# A nanobody interface on a Woesearchaeota DUF5615 protein

The nanobody covered a surface of helix, strand and loop on a DUF5615 domain-containing protein from Candidatus Woesearchaeota. Isoleucines made much of this surface hydrophobic, while a loop carrying a glutamate and an aspartate gave it an acidic patch. All structures and binding outcomes here came from a structure prediction model, and none was measured experimentally.

Target sequence: MKLLTDENVATSVYNALLEENFDVKDIKAENLNGSSDKKVLDLAIKEKRIIITHDQDFANVLNQKVKHKGIILLRFRIQLPKIIINTLIHILKSKIKDKLENNVTIISEDKIKIHTNI

Starting nanobody: QVQLVESGGGLVRPGGSLRLSCAASGSDGIIFAMGWYRQAPGKQRELVARISLGGVTRYADSVKGRFTISRDNAKNAVYLQMNSLKPEDTAVYYCNALILDDEPRYYWGQGTQVTVSS

In silico complex, binder last:
């Protein structure tokens, strides 16, 4: 499983994923700040990475059958990195991790939904 | 195979207290969230309280300050402490769990009756 954290994802989330030995790249750490959603998507496709983002526009664009390798949309009410980190790590280490590739998954503190038609 | 067993319902006078308990069994999956819903006769089932894996809580406005949800991860259990009960709280209370097996699944208990009357 390979991950890509979008510019709007806190650096502490990216660092926590590294500390847990995930293969993760970060848009900010790659010096790609200000990249369009299309540029982020193209990088993720090229490197076979699941995008992690707060940007709801990724779901809207990709509902038009645009190619991707997976998208995790963060919809937290309380956007504290510690809460997001704890939730993400549990999901990424659970049995449902195998459903994340090529799907759009919406995650909040107490809800998760996987959309398989994209 | 997955079972949610509620207990602690009953008859209580207005201003009284009850504590509901629910234990989950029969799954190796992560219990991502647990909560309580209620349904009064002739009404739709409504959220009362939920608690996330990380302890983040959500309450219906009608119960804030009176009800407290808590969770024991070691026992796979959720509790609802109901204080200052009102006749309007009379309903069947259902335990709910979101469990991350090979996919996210919602499970429901059979319900426990709470009656608040003189």
């Amino acid at each position: 499983m390979k991950l890509l954290t979008d510019e709007n994802v806190a650096t502490s989330v990216y660092n926590a994923l590294l500390e847990e030995n995930f293969d993760v790249k970060d848009i900010k750490a790659e010096n790609l700040n200000g990249s369009s959603d299309k540029k982020v998507l193209d990088l993720a496709i090229k490197e076979k990475r699941i995008i992690i983002t707060h940007d709801q526009d990724f779901a809207n664009v990709l509902n038009q059958k645009v190619k991707h390798k997976g998208i995790i949309l963060l919809r937290f009410r309380i956007q504290l990195p510690k809460i997001i980190i704890n939730t993400l790590i549990h999901i990424l280490k659970s049995k449902i991790k195998d459903k994340l590739e090529n799907n759009v998954t919406i995650i909040s503190e107490d809800k998760i939904k996987i959309h398989t038609n994209i | 195979q997955v079972q949610l067993v509620e207990s602690g319902g009953g008859l209580v006078r207005p201003g009284g207290s009850l504590r509901l308990s629910c234990a989950a069994s029969g799954s190796d999956g992560i219990i991502f969230a647990m909560g309580w819903y209620r349904q009064a006769p002739g009404k739709q089932r409504e959220l009362v309280a939920r608690i996330s894996l990380g302890g983040v809580t959500r309450y219906a406005d009608s119960v804030k300050g009176r009800f407290t949800i808590s969770r024991d991860n070691a026992k796979n259990a959720v509790y609802l402490q109901m204080n200052s009960l009102k006749p309007e709280d009379t309903a069947v209370y259902y335990c709910n769990a979101l469990i991350l097996d090979d996919e996210p699944r919602y499970y429901w208990g059979q319900g426990t009756q709470v009656t608040v009357s003189s």

Residues are numbered sequentially along each chain, without an antibody numbering scheme. Each mutant was made from and compared with the current lead, initially the starting nanobody.

## CDR2 and its neighbours at the acidic loop

The first mutant changed serine 52 to histidine and arginine 58 to aspartate in CDR2. Ser52 had rested against the target's Glu109 and Asp110, while Arg58 formed a salt bridge with Asp110 and lay against the like-charged target Arg77. The model judged this mutant far less likely to bind. Asp58 paired with Arg77 but put negative charge beside Asp110. His52 hydrogen-bonded to the Glu109 backbone and left Asp110, whose backbone also lost a hydrogen bond from the binder's Arg50. Disturbance around Asp110 probably outweighed the new bonds.

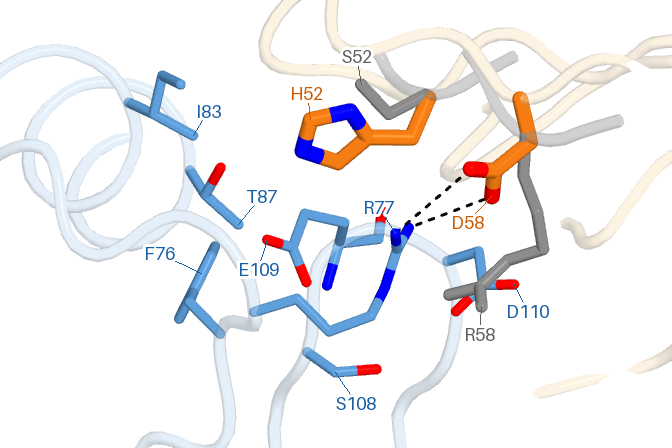
Serine 52 to histidine and arginine 58 to aspartate near target Arg77, Glu109 and Asp110, with old side chains gray, new ones orange and target residues blue. The close-ups each come from a single predicted structure, whose polar contacts are dashed; the text follows the consensus of the predictions, so the two can differ.

Next, arginine 50 to asparagine was combined with serine 52 to arginine. Arg50 had held the target's Asp110 through a salt bridge and a hydrogen bond to its backbone, with Ser52 packed alongside. Predicted binding became much less likely. The model could not place the nanobody reliably, leaving the new contacts unknown. Removing the salt bridge and crowding position 52 were both plausible causes.

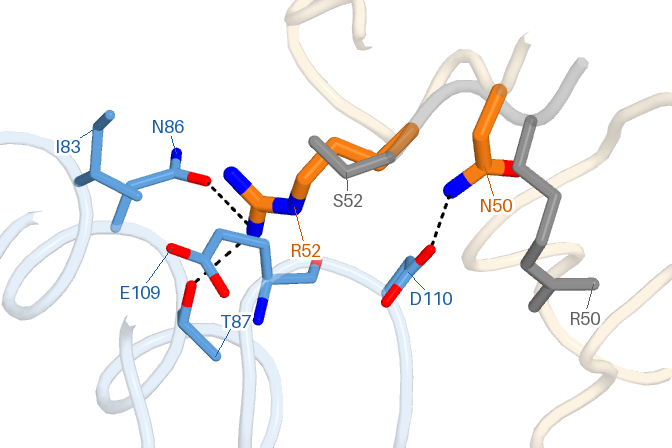
Arginine 50 to asparagine and serine 52 to arginine, with target Thr87, Glu109 and Asp110.

Another mutant carried valine 56 to tyrosine in CDR2 and aspartate 101 to glutamine in CDR3. Val56 had packed against the target's Ile83 and Glu109, whereas Asp101 only grazed its Lys95 and Ile96. This pair was less likely to bind, by the model. Tyr56 hydrogen-bonded to target Arg77 but left Ile83, and Gln101 made a backbone-to-backbone hydrogen bond with Ile96. The lost hydrophobic contact may have mattered, although neither change was tested alone.

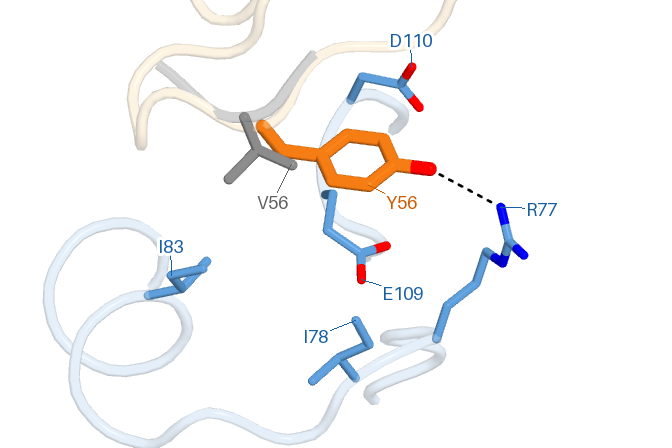
Valine 56 to tyrosine among target Arg77, Ile83, Glu109 and Asp110.

Phenylalanine 32 to tyrosine, in CDR1, came with serine 52 to asparagine. Phe32 had nestled among the target's Thr87, Ile91 and the stretch from Glu109 to Ile112, sharing Glu109 and Asp110 with the binder's Ser52. The modelled likelihood of binding fell. Tyr32 and Asn52 hydrogen-bonded to the target backbone at Ser108 and Glu109, respectively, but Tyr32 left Lys111 and Asn52 left Asp110. The binder's Arg50 again lost its backbone hydrogen bond, suggesting that the larger polar groups fitted this loop poorly.

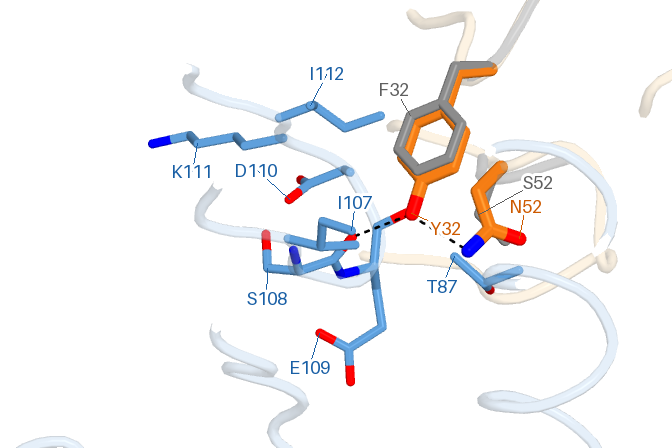
Phenylalanine 32 to tyrosine and serine 52 to asparagine, with target Thr87 and Ile107 through Ile112.

## The charged margins

Aspartate 102 to glutamate lengthened a CDR3 residue that had only brushed the target's Lys95, Ile96 and Lys99. The model found binding about as likely as before. Glu102 stayed just as loosely associated with those residues, so the extra reach apparently secured neither lysine.

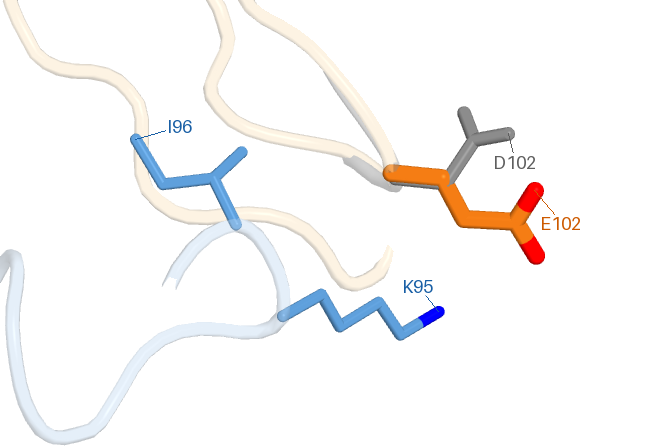
Aspartate 102 to glutamate near target Lys95 and Ile96.

In CDR2, threonine 57 to glutamine replaced a residue in marginal contact with the target's Arg77. The predicted chance of binding was essentially unchanged. Gln57 found no consistent partner, as might be expected of a side chain outside the main interface.

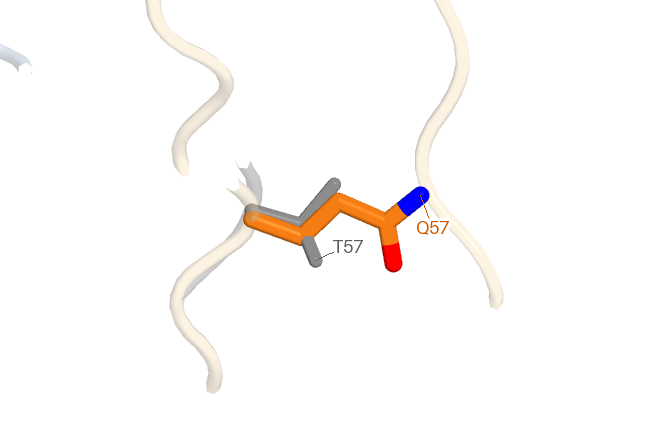
Threonine 57 to glutamine, with no target residue close enough to be drawn.

Arginine 58 to tryptophan altered the binder residue that paired with the target's Asp110 and lay against its Arg77. By the model, the mutant was about as likely to bind as the current lead. Trp58 packed against target Arg77, Glu109 and Asp110. This packing, with relief from charge repulsion, may have offset the lost salt bridge.

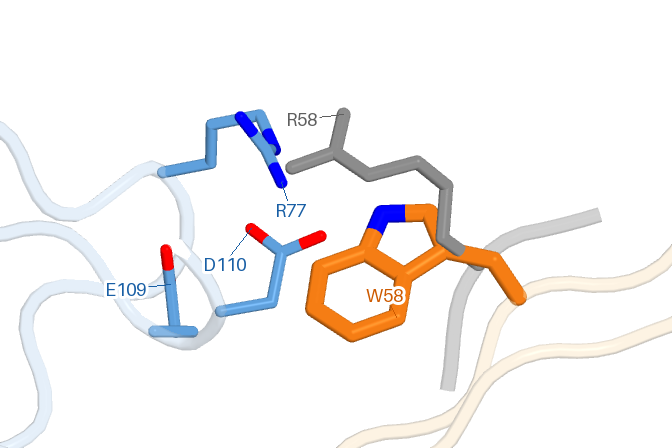
Arginine 58 to tryptophan beside target Arg77, Glu109 and Asp110.

## The isoleucine patch under CDR3

Isoleucine 30 to leucine in CDR1 was paired with leucine 100 to phenylalanine in CDR3. Ile30 had touched the target's His90 and Ser94, and Leu100 its Ile96. The prediction was for a far lower chance of binding. Leu30 shifted from His90 toward target Ile91 and Ile96, while Phe100 extended to target Lys99, Ile112 and Ile114. At the acidic loop, the binder's Phe32 lost Glu109 and its Arg50 lost the backbone hydrogen bond. The added bulk may have displaced the nanobody.

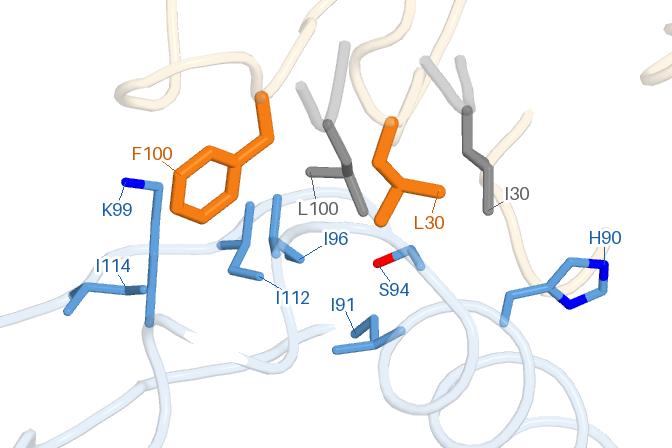
Isoleucine 30 to leucine and leucine 100 to phenylalanine, with target His90, Ser94, Ile96 and Ile112.

Farther along CDR3, proline 104 to phenylalanine replaced a residue lying on the target's Ile96, Ile112 and Ile114. This made little difference to the modelled likelihood of binding. Phe104 kept those contacts and reached target Lys99, while the binder's Leu100 gained target Ile91 and Ser94. Proline apparently already covered the patch adequately.

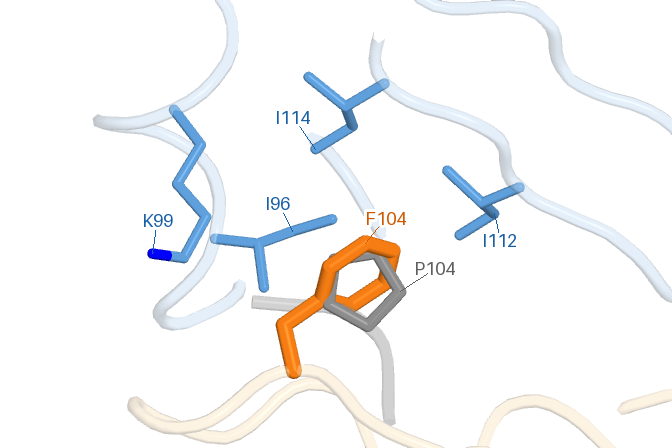
Proline 104 to phenylalanine against target Ile96, Lys99, Ile112 and Ile114.

## CDR2 between target Arg77 and Asp110

Arginine 58 to aspartate was then tested alone, reversing the charge that had attracted the target's Asp110 and repelled its Arg77. Binding remained about equally likely in the model. Asp58 sat near the like-charged Asp110 and formed no salt bridge. Since tryptophan had also been tolerated, the Arg58 salt bridge appeared dispensable. The first mutant's large decline therefore probably arose from His52, alone or in combination with Asp58.

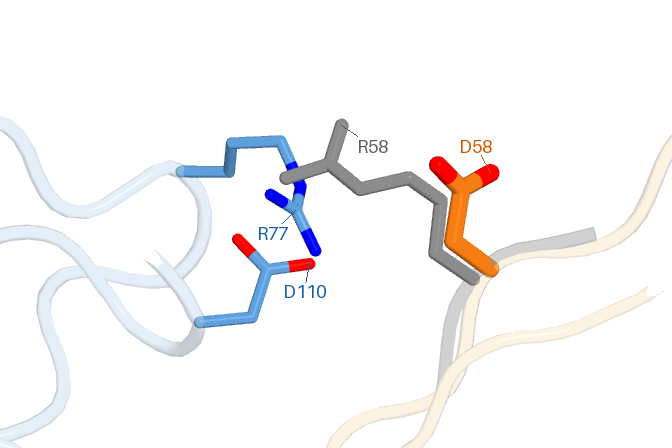
Arginine 58 to aspartate with target Arg77 and Asp110.

## CDR1 and CDR2 along the helix

Isoleucine 30 to threonine was combined with leucine 53 to isoleucine. Both original residues had leaned on the target's His90, and Ile30 also on its Ser94. The model rated this mutant more likely to bind, and it became the current lead. Ile53 kept the His90 contact, Thr30 only skimmed Ser94, and the binder's Leu100 now packed against that serine. A smaller, polar residue at position 30 may have suited this edge and left room for Leu100, but the two changes were not separated.

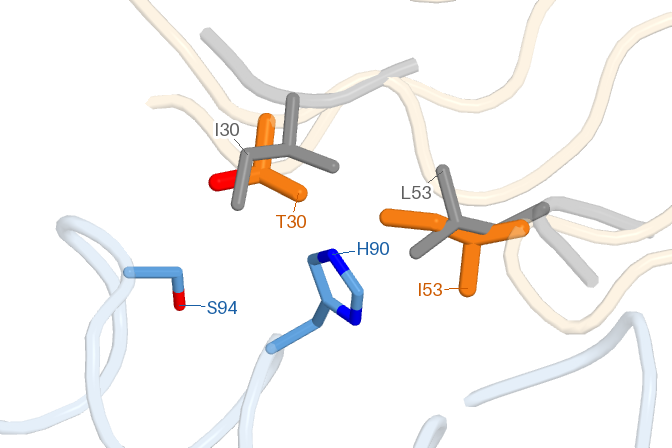
Isoleucine 30 to threonine and leucine 53 to isoleucine near target His90 and Ser94.

On that background, glycine 54 to valine added a side chain where CDR2 had scarcely reached the target's Asn86. The predicted likelihood of binding rose, and Val54 joined Thr30 and Ile53 in the current lead. The valine packed against Asn86, and the binder's Ser52 recovered a contact with target Glu109 lost in the previous step. Valine probably filled a gap beside the helix and may also have stiffened the loop.

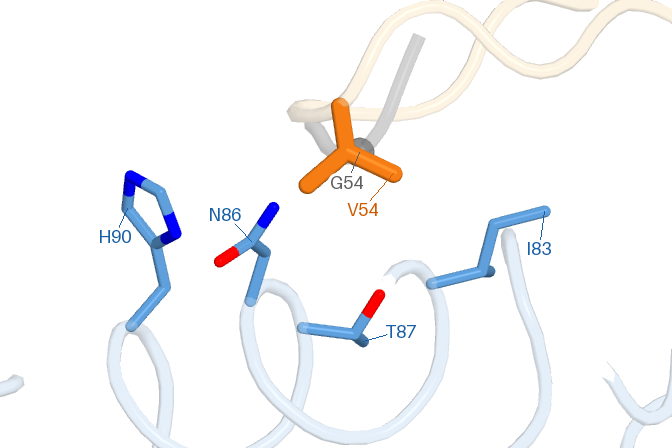
Glycine 54 to valine beside target Ile83, Asn86, Thr87 and His90.

The next mutant changed threonine 30 to asparagine and phenylalanine 32 to valine. Thr30 had lightly touched the target's Ser94, while Phe32 spanned its helix, acidic loop and Ile112. Binding was far less likely, according to the model. Asn30 packed against target His90 and Ser94, but Val32 retained only Asp110. Loss of the ring's broad packing was the likeliest cause, although a contribution from Asn30 could not be excluded.

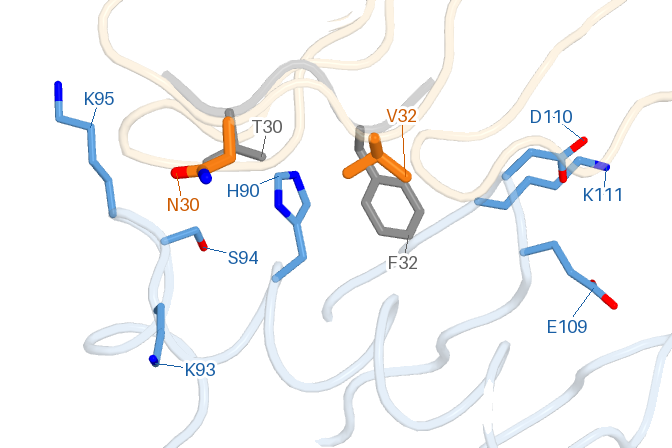
Threonine 30 to asparagine and phenylalanine 32 to valine, with target His90, Ser94 and Glu109 through Lys111.

Phenylalanine 32 to histidine exchanged only the ring that lay between the target's Thr87, Ile91 and Glu109 through Ile112. The model considered the result less likely to bind. His32 kept most of this packing and hydrogen-bonded to the target backbone at Ser108 and Glu109, but lost Thr87. As with tyrosine, the new bonds may not have repaid the cost of burying a polar group.

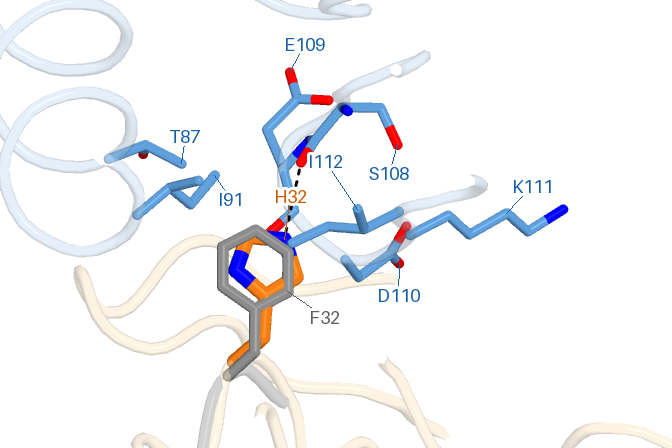
Phenylalanine 32 to histidine among target Thr87, Ile91 and Ser108 through Ile112.

## CDR3 around target Ile96

Glutamate 103 to arginine reversed the charge of a binder residue at the fringe of the target's Ile96. The predicted prospect of binding held steady. Arg103 remained equally peripheral, presumably too far from a charged partner for the reversal to matter.

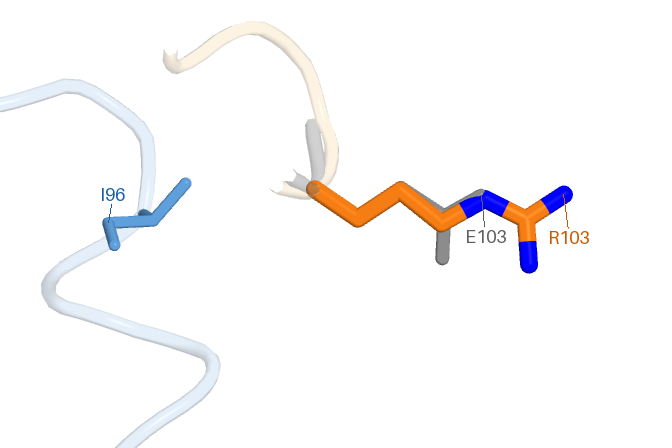
Glutamate 103 to arginine near target Ile96.

Leucine 100 to tryptophan enlarged a residue that by now sat against the target's Ile91, Ser94 and Ile96. In the model, binding became much less likely. Trp100 touched Ile96 and target Ile112 but left Ile91 and Ser94. The binder's Pro104 lost Ile112, and its Asp28 lost a salt bridge with target Lys95. Together with the earlier phenylalanine mutant, this suggested that an aromatic ring at position 100 could not fit where leucine did.

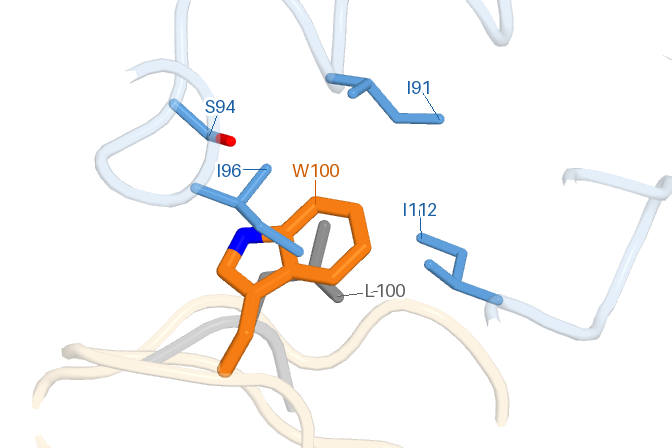
Leucine 100 to tryptophan with target Ile91, Ser94, Ile96 and Ile112.

## The whole interface

The best design carried isoleucine 30 to threonine, leucine 53 to isoleucine and glycine 54 to valine. By the model, it was far more likely to bind than the starting nanobody, and its interface was predicted with confidence.

Final nanobody: QVQLVESGGGLVRPGGSLRLSCAASGSDGTIFAMGWYRQAPGKQRELVARISIVGVTRYADSVKGRFTISRDNAKNAVYLQMNSLKPEDTAVYYCNALILDDEPRYYWGQGTQVTVSS

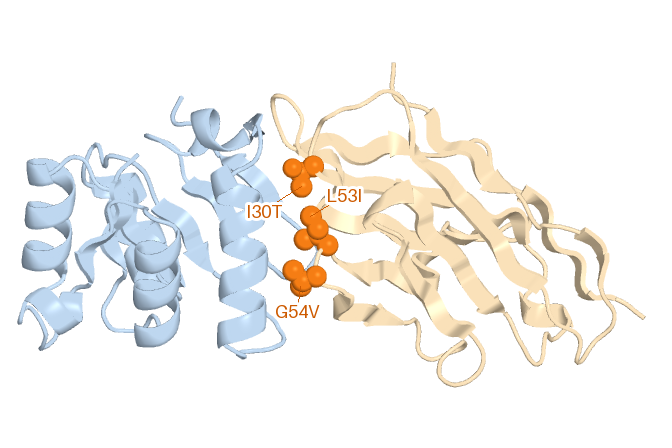
The final complex, with the target pale blue, the binder pale orange and side chains that differ from the start as orange spheres.

The predictions favored a binder with closely fitted nonpolar side chains: Phe32 between the target's helix and acidic loop, Leu100 against its Ile91 and Ile96, and compact, branched Ile53, Val54 and Val56 along the helix. They also favored keeping Arg50 and a small Ser52 at the target's Asp110, and a modest residue such as threonine at binder position 30, although these positions, like 53 and 56, were only changed in pairs. The binder's Asp28 and Leu98 made contacts but went untested, while positions 57, 58 and 102 to 104 tolerated the changes tried.

The model disfavored mutants with a small or polar residue at position 32, aromatic rings at 56 or 100, or larger residues at 52. Several of these gained hydrogen bonds, so preserving the existing fit appeared to matter more for predicted binding than adding polar contacts.